Reviewing a helical minibinder against bacterial cytochrome c

This site on bacterial cytochrome c, an electron-carrying heme protein, poses a problem of mixed chemistry. Valine, methionine and proline offer nonpolar surface in its loops, but they lie among polar side chains and backbone groups. A binder has to cover the nonpolar parts while replacing the hydrogen bonds that their neighbours would otherwise make with water.

Target sequence: MRYLIPLSFLAVLACGDKDTADDSGDAEINAVLALSGDSTSGESIYSAQCASCHGASGEGGVGPALSDEVPEHGDAELLEYIIYGEDTMPAFGQSLSDQEIADVLAYLNATWG

Starting binder, 80 residues: QSAIEIAERIIKQAEKSRGNAQDIRNIMLWFQNLLRKNGFDDDAQEVQQIDDEVDDSEQLAIRFIDHAQRVLEKLKAKAQ

Co-folded model of the target and the binder:
Amino acid sequence: MRYLIPLSFLAVLACGDKDTADDSGDAEINAVLALSGDSTSGESIYSAQCASCHGASGEGGVGPALSDEVPEHGDAELLEYIIYGEDTMPAFGQSLSDQEIADVLAYLNATWG
Amino acid sequence: QSAIEIAERIIKQAEKSRGNAQDIRNIMLWFQNLLRKNGFDDDAQEVQQIDDEVDDSEQLAIRFIDHAQRVLEKLKAKAQ
């Protein structure tokens, strides 16, 4: 009696999928999501960097109204827009630190979330 | 929204922000992105040259608004 053991079938099956996305944005988004944001710092950053295009009260202008956009999107989506830009919106991933971006996200959610 | 409507809003906001260098530079970045997405890469490069050459925030705004108004006319002509 010959018994074939399919051990080779099991040798390479890793439990669970690795994150195979080589998009560095997913790693930065996850890093920012792990941080605790300070909405007071976020308000200052918003005023300096965002308000000229989105309005001091998020009412829109050059960019869309954040009072509409923030409740429509999850944190990861908002971070994608802030870090990489969206359409004509500039990217902030190179000019703001992860903590500063976390602070802005906290401000957005506290204000329009 | 059309590129023309966005450009008109950018110019209006630049006029309101003339005394604030950070606001003007953020508006200029937004305009560069608009221009590159609409095939006006040379005009977008000129926006960057204005930022590189001009230190004074009021002169930065004056030079940017003057250029942006001329590019707005190009956008309108292309839309016909």

The binder initially meets the target with two helices. Helix 1 lies against target S52 and V62, while helix 2 reaches from target Q49 to the loop holding D87 through P90. All structures and binding outcomes here come from computational prediction, and none is measured.

1. W30→L changes a residue in binder helix 2 that touches target C53, V62, G63, T88, M89 and P90 and hydrogen bonds to T88. With this change, predicted binding weakens sharply, and W30 stays. The variant cannot be placed reliably on the target. Leucine is probably too small to span the two loops as the indole ring does, and its side chain cannot donate a hydrogen bond.

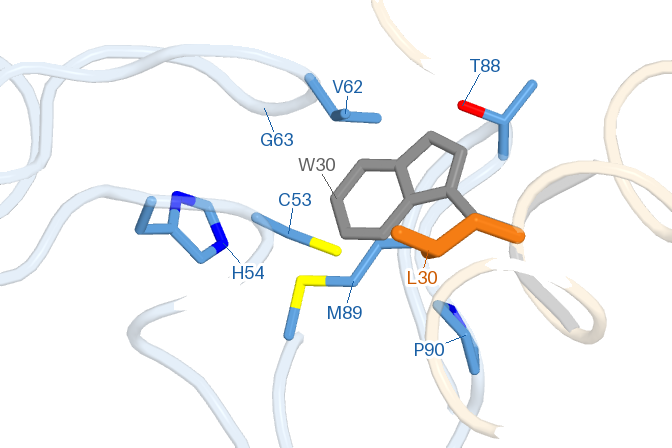
W30→L laid onto the earlier pose, with the old side chain gray, the new one orange, and target residues including V62, T88 and P90 blue. Here and below, any dashes link polar atoms that lie close in one sampled model; the text counts only contacts that most of the models share.

2. I6→L alters a position in binder helix 1 that has no steady contact with the target. Predicted affinity improves greatly over the starting design, making this the best design so far. L6 rests against target V62 and T88. Since the two side chains are the same size, the gain likely comes from shape: leucine branches farther from the backbone and also suits a helix better.

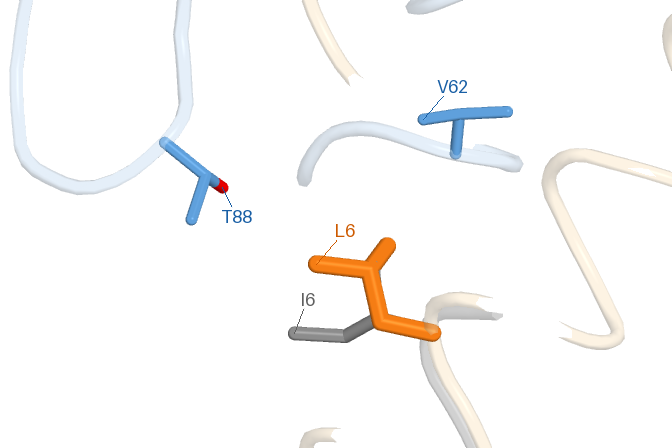
I6→L with target V62 and T88.

3. Q13→R replaces a glutamine in binder helix 1 that lies against target S52 and V62. When this arginine is present, the binder's hold is expected to loosen considerably, so Q13 remains. R13 keeps both contacts and adds a hydrogen bond to the S52 backbone, which leaves the loss unexplained. Its extra length or charge may be awkward beside these uncharged residues.

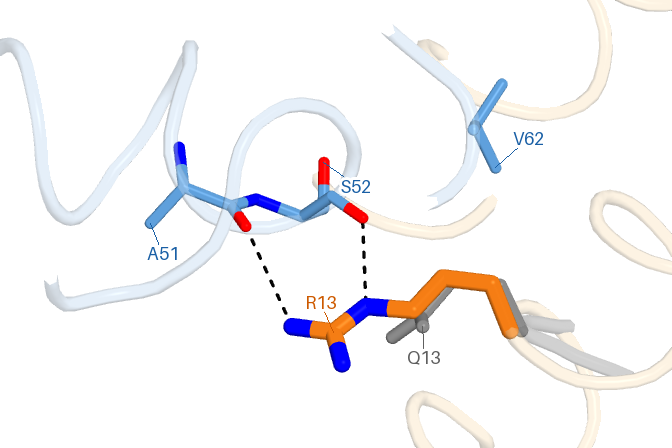
Q13→R with target A51, S52 and V62.

4. D23→G removes a side chain in binder helix 2 that touches target S52. With glycine here, computed binding holds about steady, and the variant is not adopted. The G23 backbone hydrogen bonds to S52, while binder N26 gains contact with target F92 and binder I27 with S52. A closer fit may be offset by glycine's cost to helix stability.

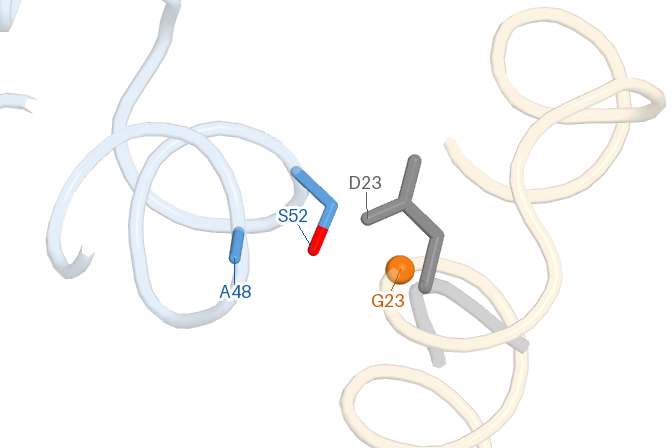
D23→G with target A48 and S52.

5. S2→K + Q13→R changes a binder loop residue with no steady target contact, along with the glutamine beside target S52 and V62. Modelled affinity falls far below the best design so far, and neither change is kept. No dependable bound arrangement emerges. The arginine could account for the loss, given its effect alone, so the lysine's share is unclear.

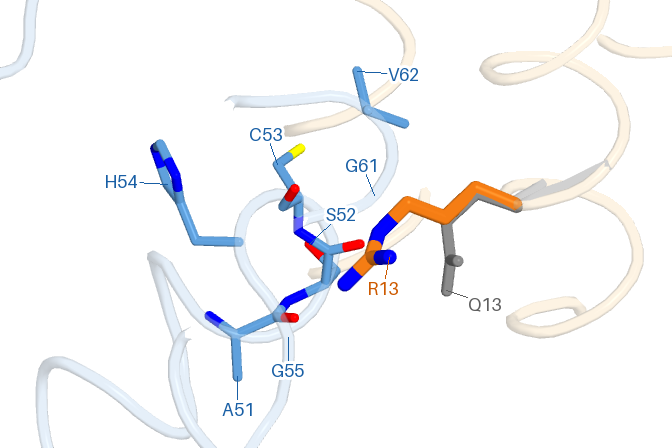
Q13→R laid onto the earlier pose, near target residues including S52, C53 and V62.

6. S2→K + D23→G pairs the same loop change with removal of the aspartate that touches target S52. Provided both are present, the hold is predicted to loosen, and the pair is dropped. K2 makes no steady contact, and the G23 backbone again bonds to S52. Among other shifts, binder Q13 moves from target S52 to G61, and binder Q22 loses its hydrogen bond to target Q49. Because D23→G alone is neutral, the lysine is the likely cause, though its mechanism is unclear.

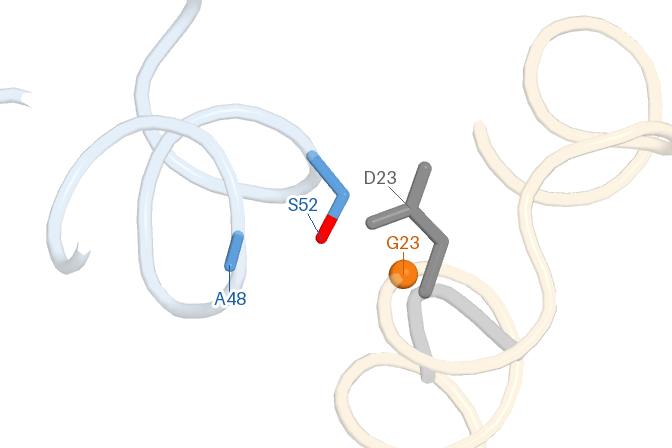
D23→G, from the paired variant, with target A48 and S52.

7. S17→N enlarges a residue in binder helix 1 that has no steady target contact. With this change, predicted binding weakens greatly, and the variant is set aside. N17 only grazes target S52. One possibility is that the amide cannot settle there while binder D23 also leans on that serine, although the contacts do not establish this.

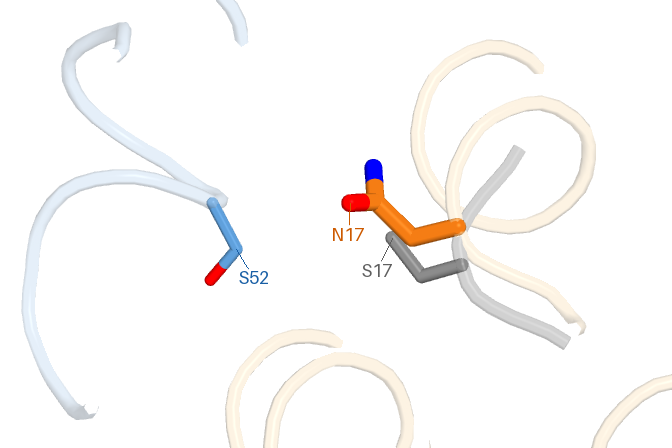
S17→N with target S52.

8. N26→G removes an amide in binder helix 2 that hydrogen bonds to both the backbone and the side chain of target Q49. Computed affinity is much diminished, so N26 stays. The binder no longer has a well-defined position on the target. The paired bonds probably anchor this end of the helix, and glycine may also make it more flexible.

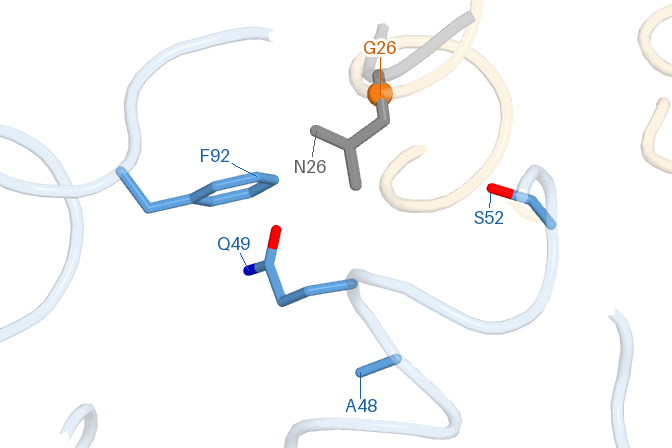
N26→G with target A48, Q49, S52 and F92.

9. R9→I + L34→A changes a binder helix 1 arginine that hydrogen bonds to the target G61 backbone and a helix 2 leucine that touches target T88. When both are present, the hold is expected to loosen markedly, and neither is kept. I9 lies against target G61 and V62, and A34 still reaches T88, but binder L6 loses its T88 contact. The missing hydrogen bond or the reduced bulk at position 34 could be responsible; this variant cannot separate them.

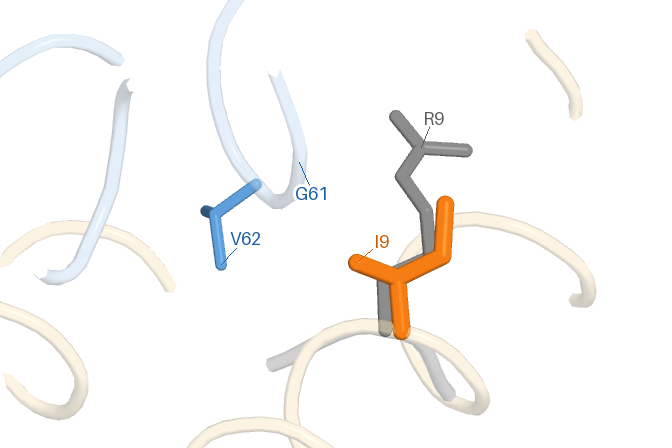
R9→I with target G61 and V62.

10. L6→M + L34→F replaces two binder leucines, the first touching target V62 and T88 and the second T88. With this pair, modelled binding weakens severely, so both leucines remain. M6 only brushes its two partners, F34 keeps contact with T88, and binder Q22 loses target Q49, although binder I27 gains S52. Two larger side chains near T88 may shift the binder, but neither can be blamed individually.

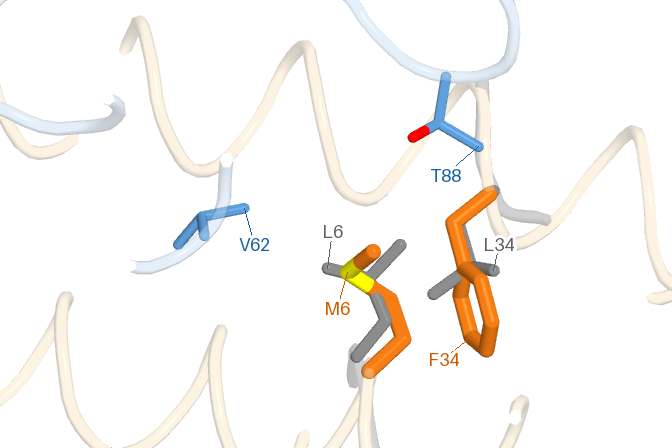
L6→M + L34→F with target V62 and T88.

11. S17→N + D23→G combines changes to the binder's helix 1 serine, which lacks steady contact, and its helix 2 aspartate, which touches target S52. Predicted affinity improves, and both join L6 in the best design so far. N17 now sits against S52 while the G23 backbone hydrogen bonds to it. Binder R9 and Q13 gain packing against target G61, and binder N26 against target F92. Losses include binder L6's contact with target T88 and binder Q22's hydrogen bond to target Q49. Neither change helps alone, which suggests that removing the aspartate lets the asparagine settle against S52.

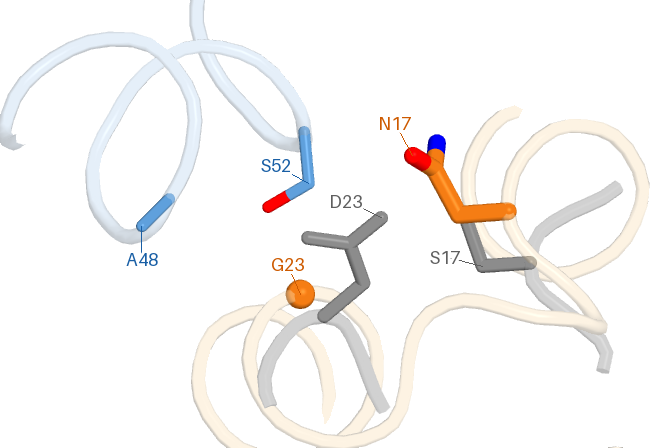
S17→N + D23→G with target A48 and S52.

12. G23→Y puts a large ring where the backbone of binder helix 2 bonds to target S52. Provided tyrosine is present, the hold is predicted to loosen drastically, and G23 stays. No reliable complex is found. The helix probably passes too close to the target here to accommodate an aromatic side chain.

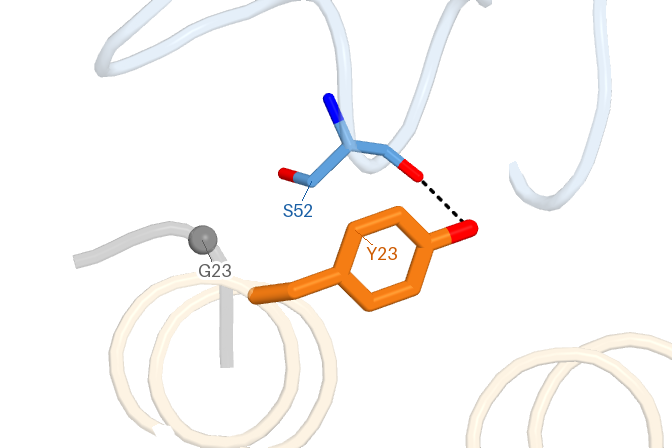
G23→Y with target S52.

13. Q13→R + K76→R changes two binder residues: Q13 now bonds to the target S52 backbone and touches G61 and V62, while K76 in helix 4 has no steady contact. With both arginines, computed binding weakens greatly, and neither is kept. The binder's placement becomes uncertain. R13 is the likelier cause given its earlier behaviour, but K76→R is not tested alone.

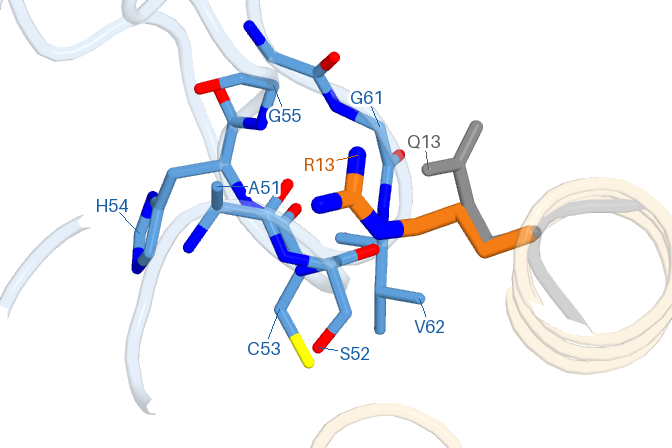
Q13→R laid onto the earlier pose, near target residues including S52, G61 and V62.

14. L34→Y replaces the leucine in binder helix 2 that rests on target T88. Predicted affinity drops below the best design so far, so L34 remains. Y34 still touches T88, but binder L6 loses target V62. The larger ring may disturb the packing of neighbouring helix 1.

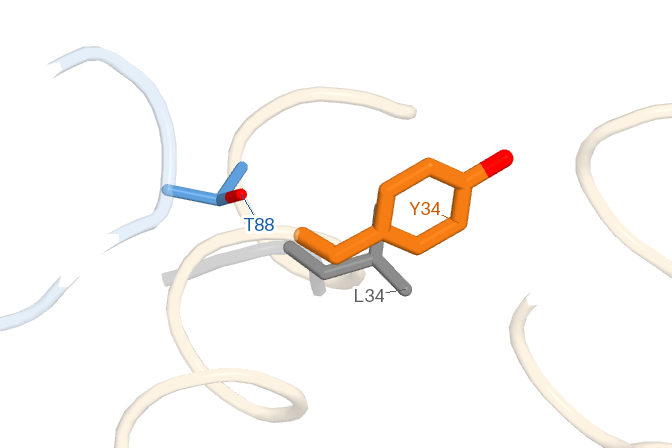
L34→Y with target T88.

15. L29→Y changes the leucine in binder helix 2 that lies against target P90. When this tyrosine is present, the hold is expected to stay about the same, and L29 is retained. Y29 also lies against P90. Aromatic rings often sit well on proline, and either side chain appears to cover it adequately.

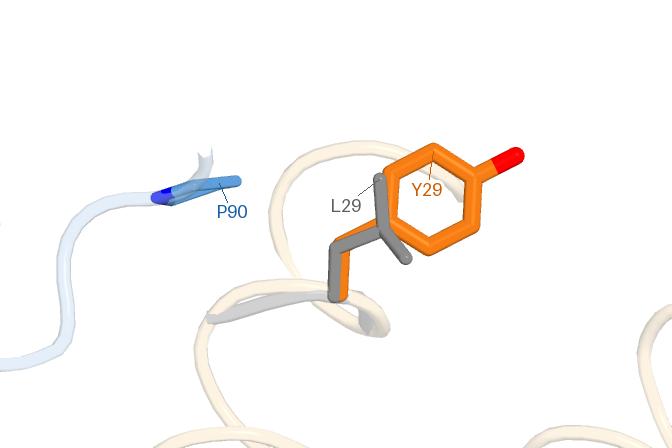
L29→Y with target P90.

16. G23→I + L34→R alters two positions in binder helix 2, the glycine bonded to target S52 and the leucine touching target T88. With these changes, predicted binding weakens sharply, and both are discarded. The variant has no trustworthy bound position. Branched isoleucine may crowd S52, and charged arginine may cover T88 poorly, but their effects cannot be separated.

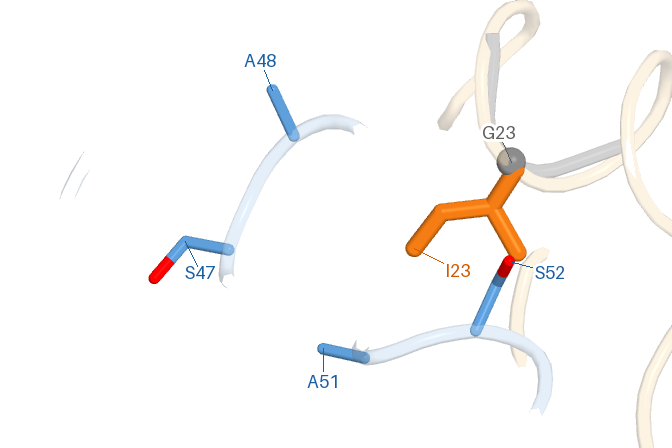
G23→I laid onto the earlier pose, near target S47, A48, A51 and S52.

The best design overall is variant 11, which carries I6→L + S17→N + D23→G. It is predicted to bind far better than the starting design, and its interface is modelled with confidence.

Final sequence: QSAIELAERIIKQAEKNRGNAQGIRNIMLWFQNLLRKNGFDDDAQEVQQIDDEVDDSEQLAIRFIDHAQRVLEKLKAKAQ

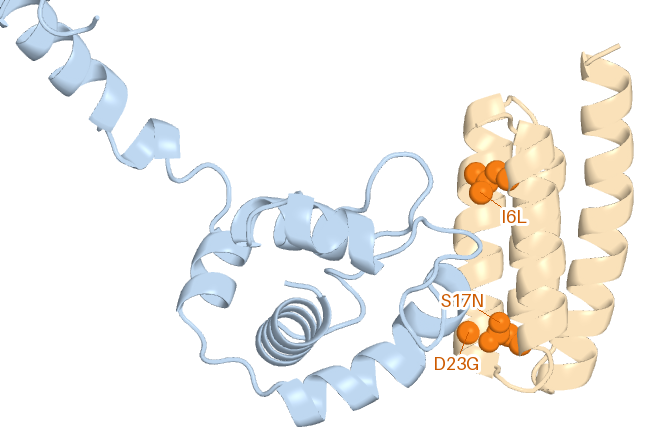
The final complex, with the target pale blue, the binder pale orange, and the side chains that differ from the start as orange spheres.

The predictions favor a binder anchored by two residues on helix 2: tryptophan at 30, spanning the target loops that hold V62 and T88, and asparagine at 26, hydrogen bonding to target Q49. Around them they favor medium-sized nonpolar side chains, with binder L6 and I10 on target V62 and binder L34 on target T88. Binder position 29 accepts leucine or tyrosine over target P90. Binder N33 bonds to the target T88 backbone and binder K37 forms a salt bridge with target D87, though these two, like I10, are never varied.

Near target S52 and G61, the predictions favor a close polar fit, with binder R9 and Q13 bonding to the target backbone and binder N17 paired with G23. They disfavor N17 alongside D23, arginine at 13, bulky residues at 23, tyrosine at 34, and shrinking either anchor; lysine at 2 is also suspect. Changes around target S52 are best judged together, since one that lowers predicted binding alone can raise it when a neighbour changes too.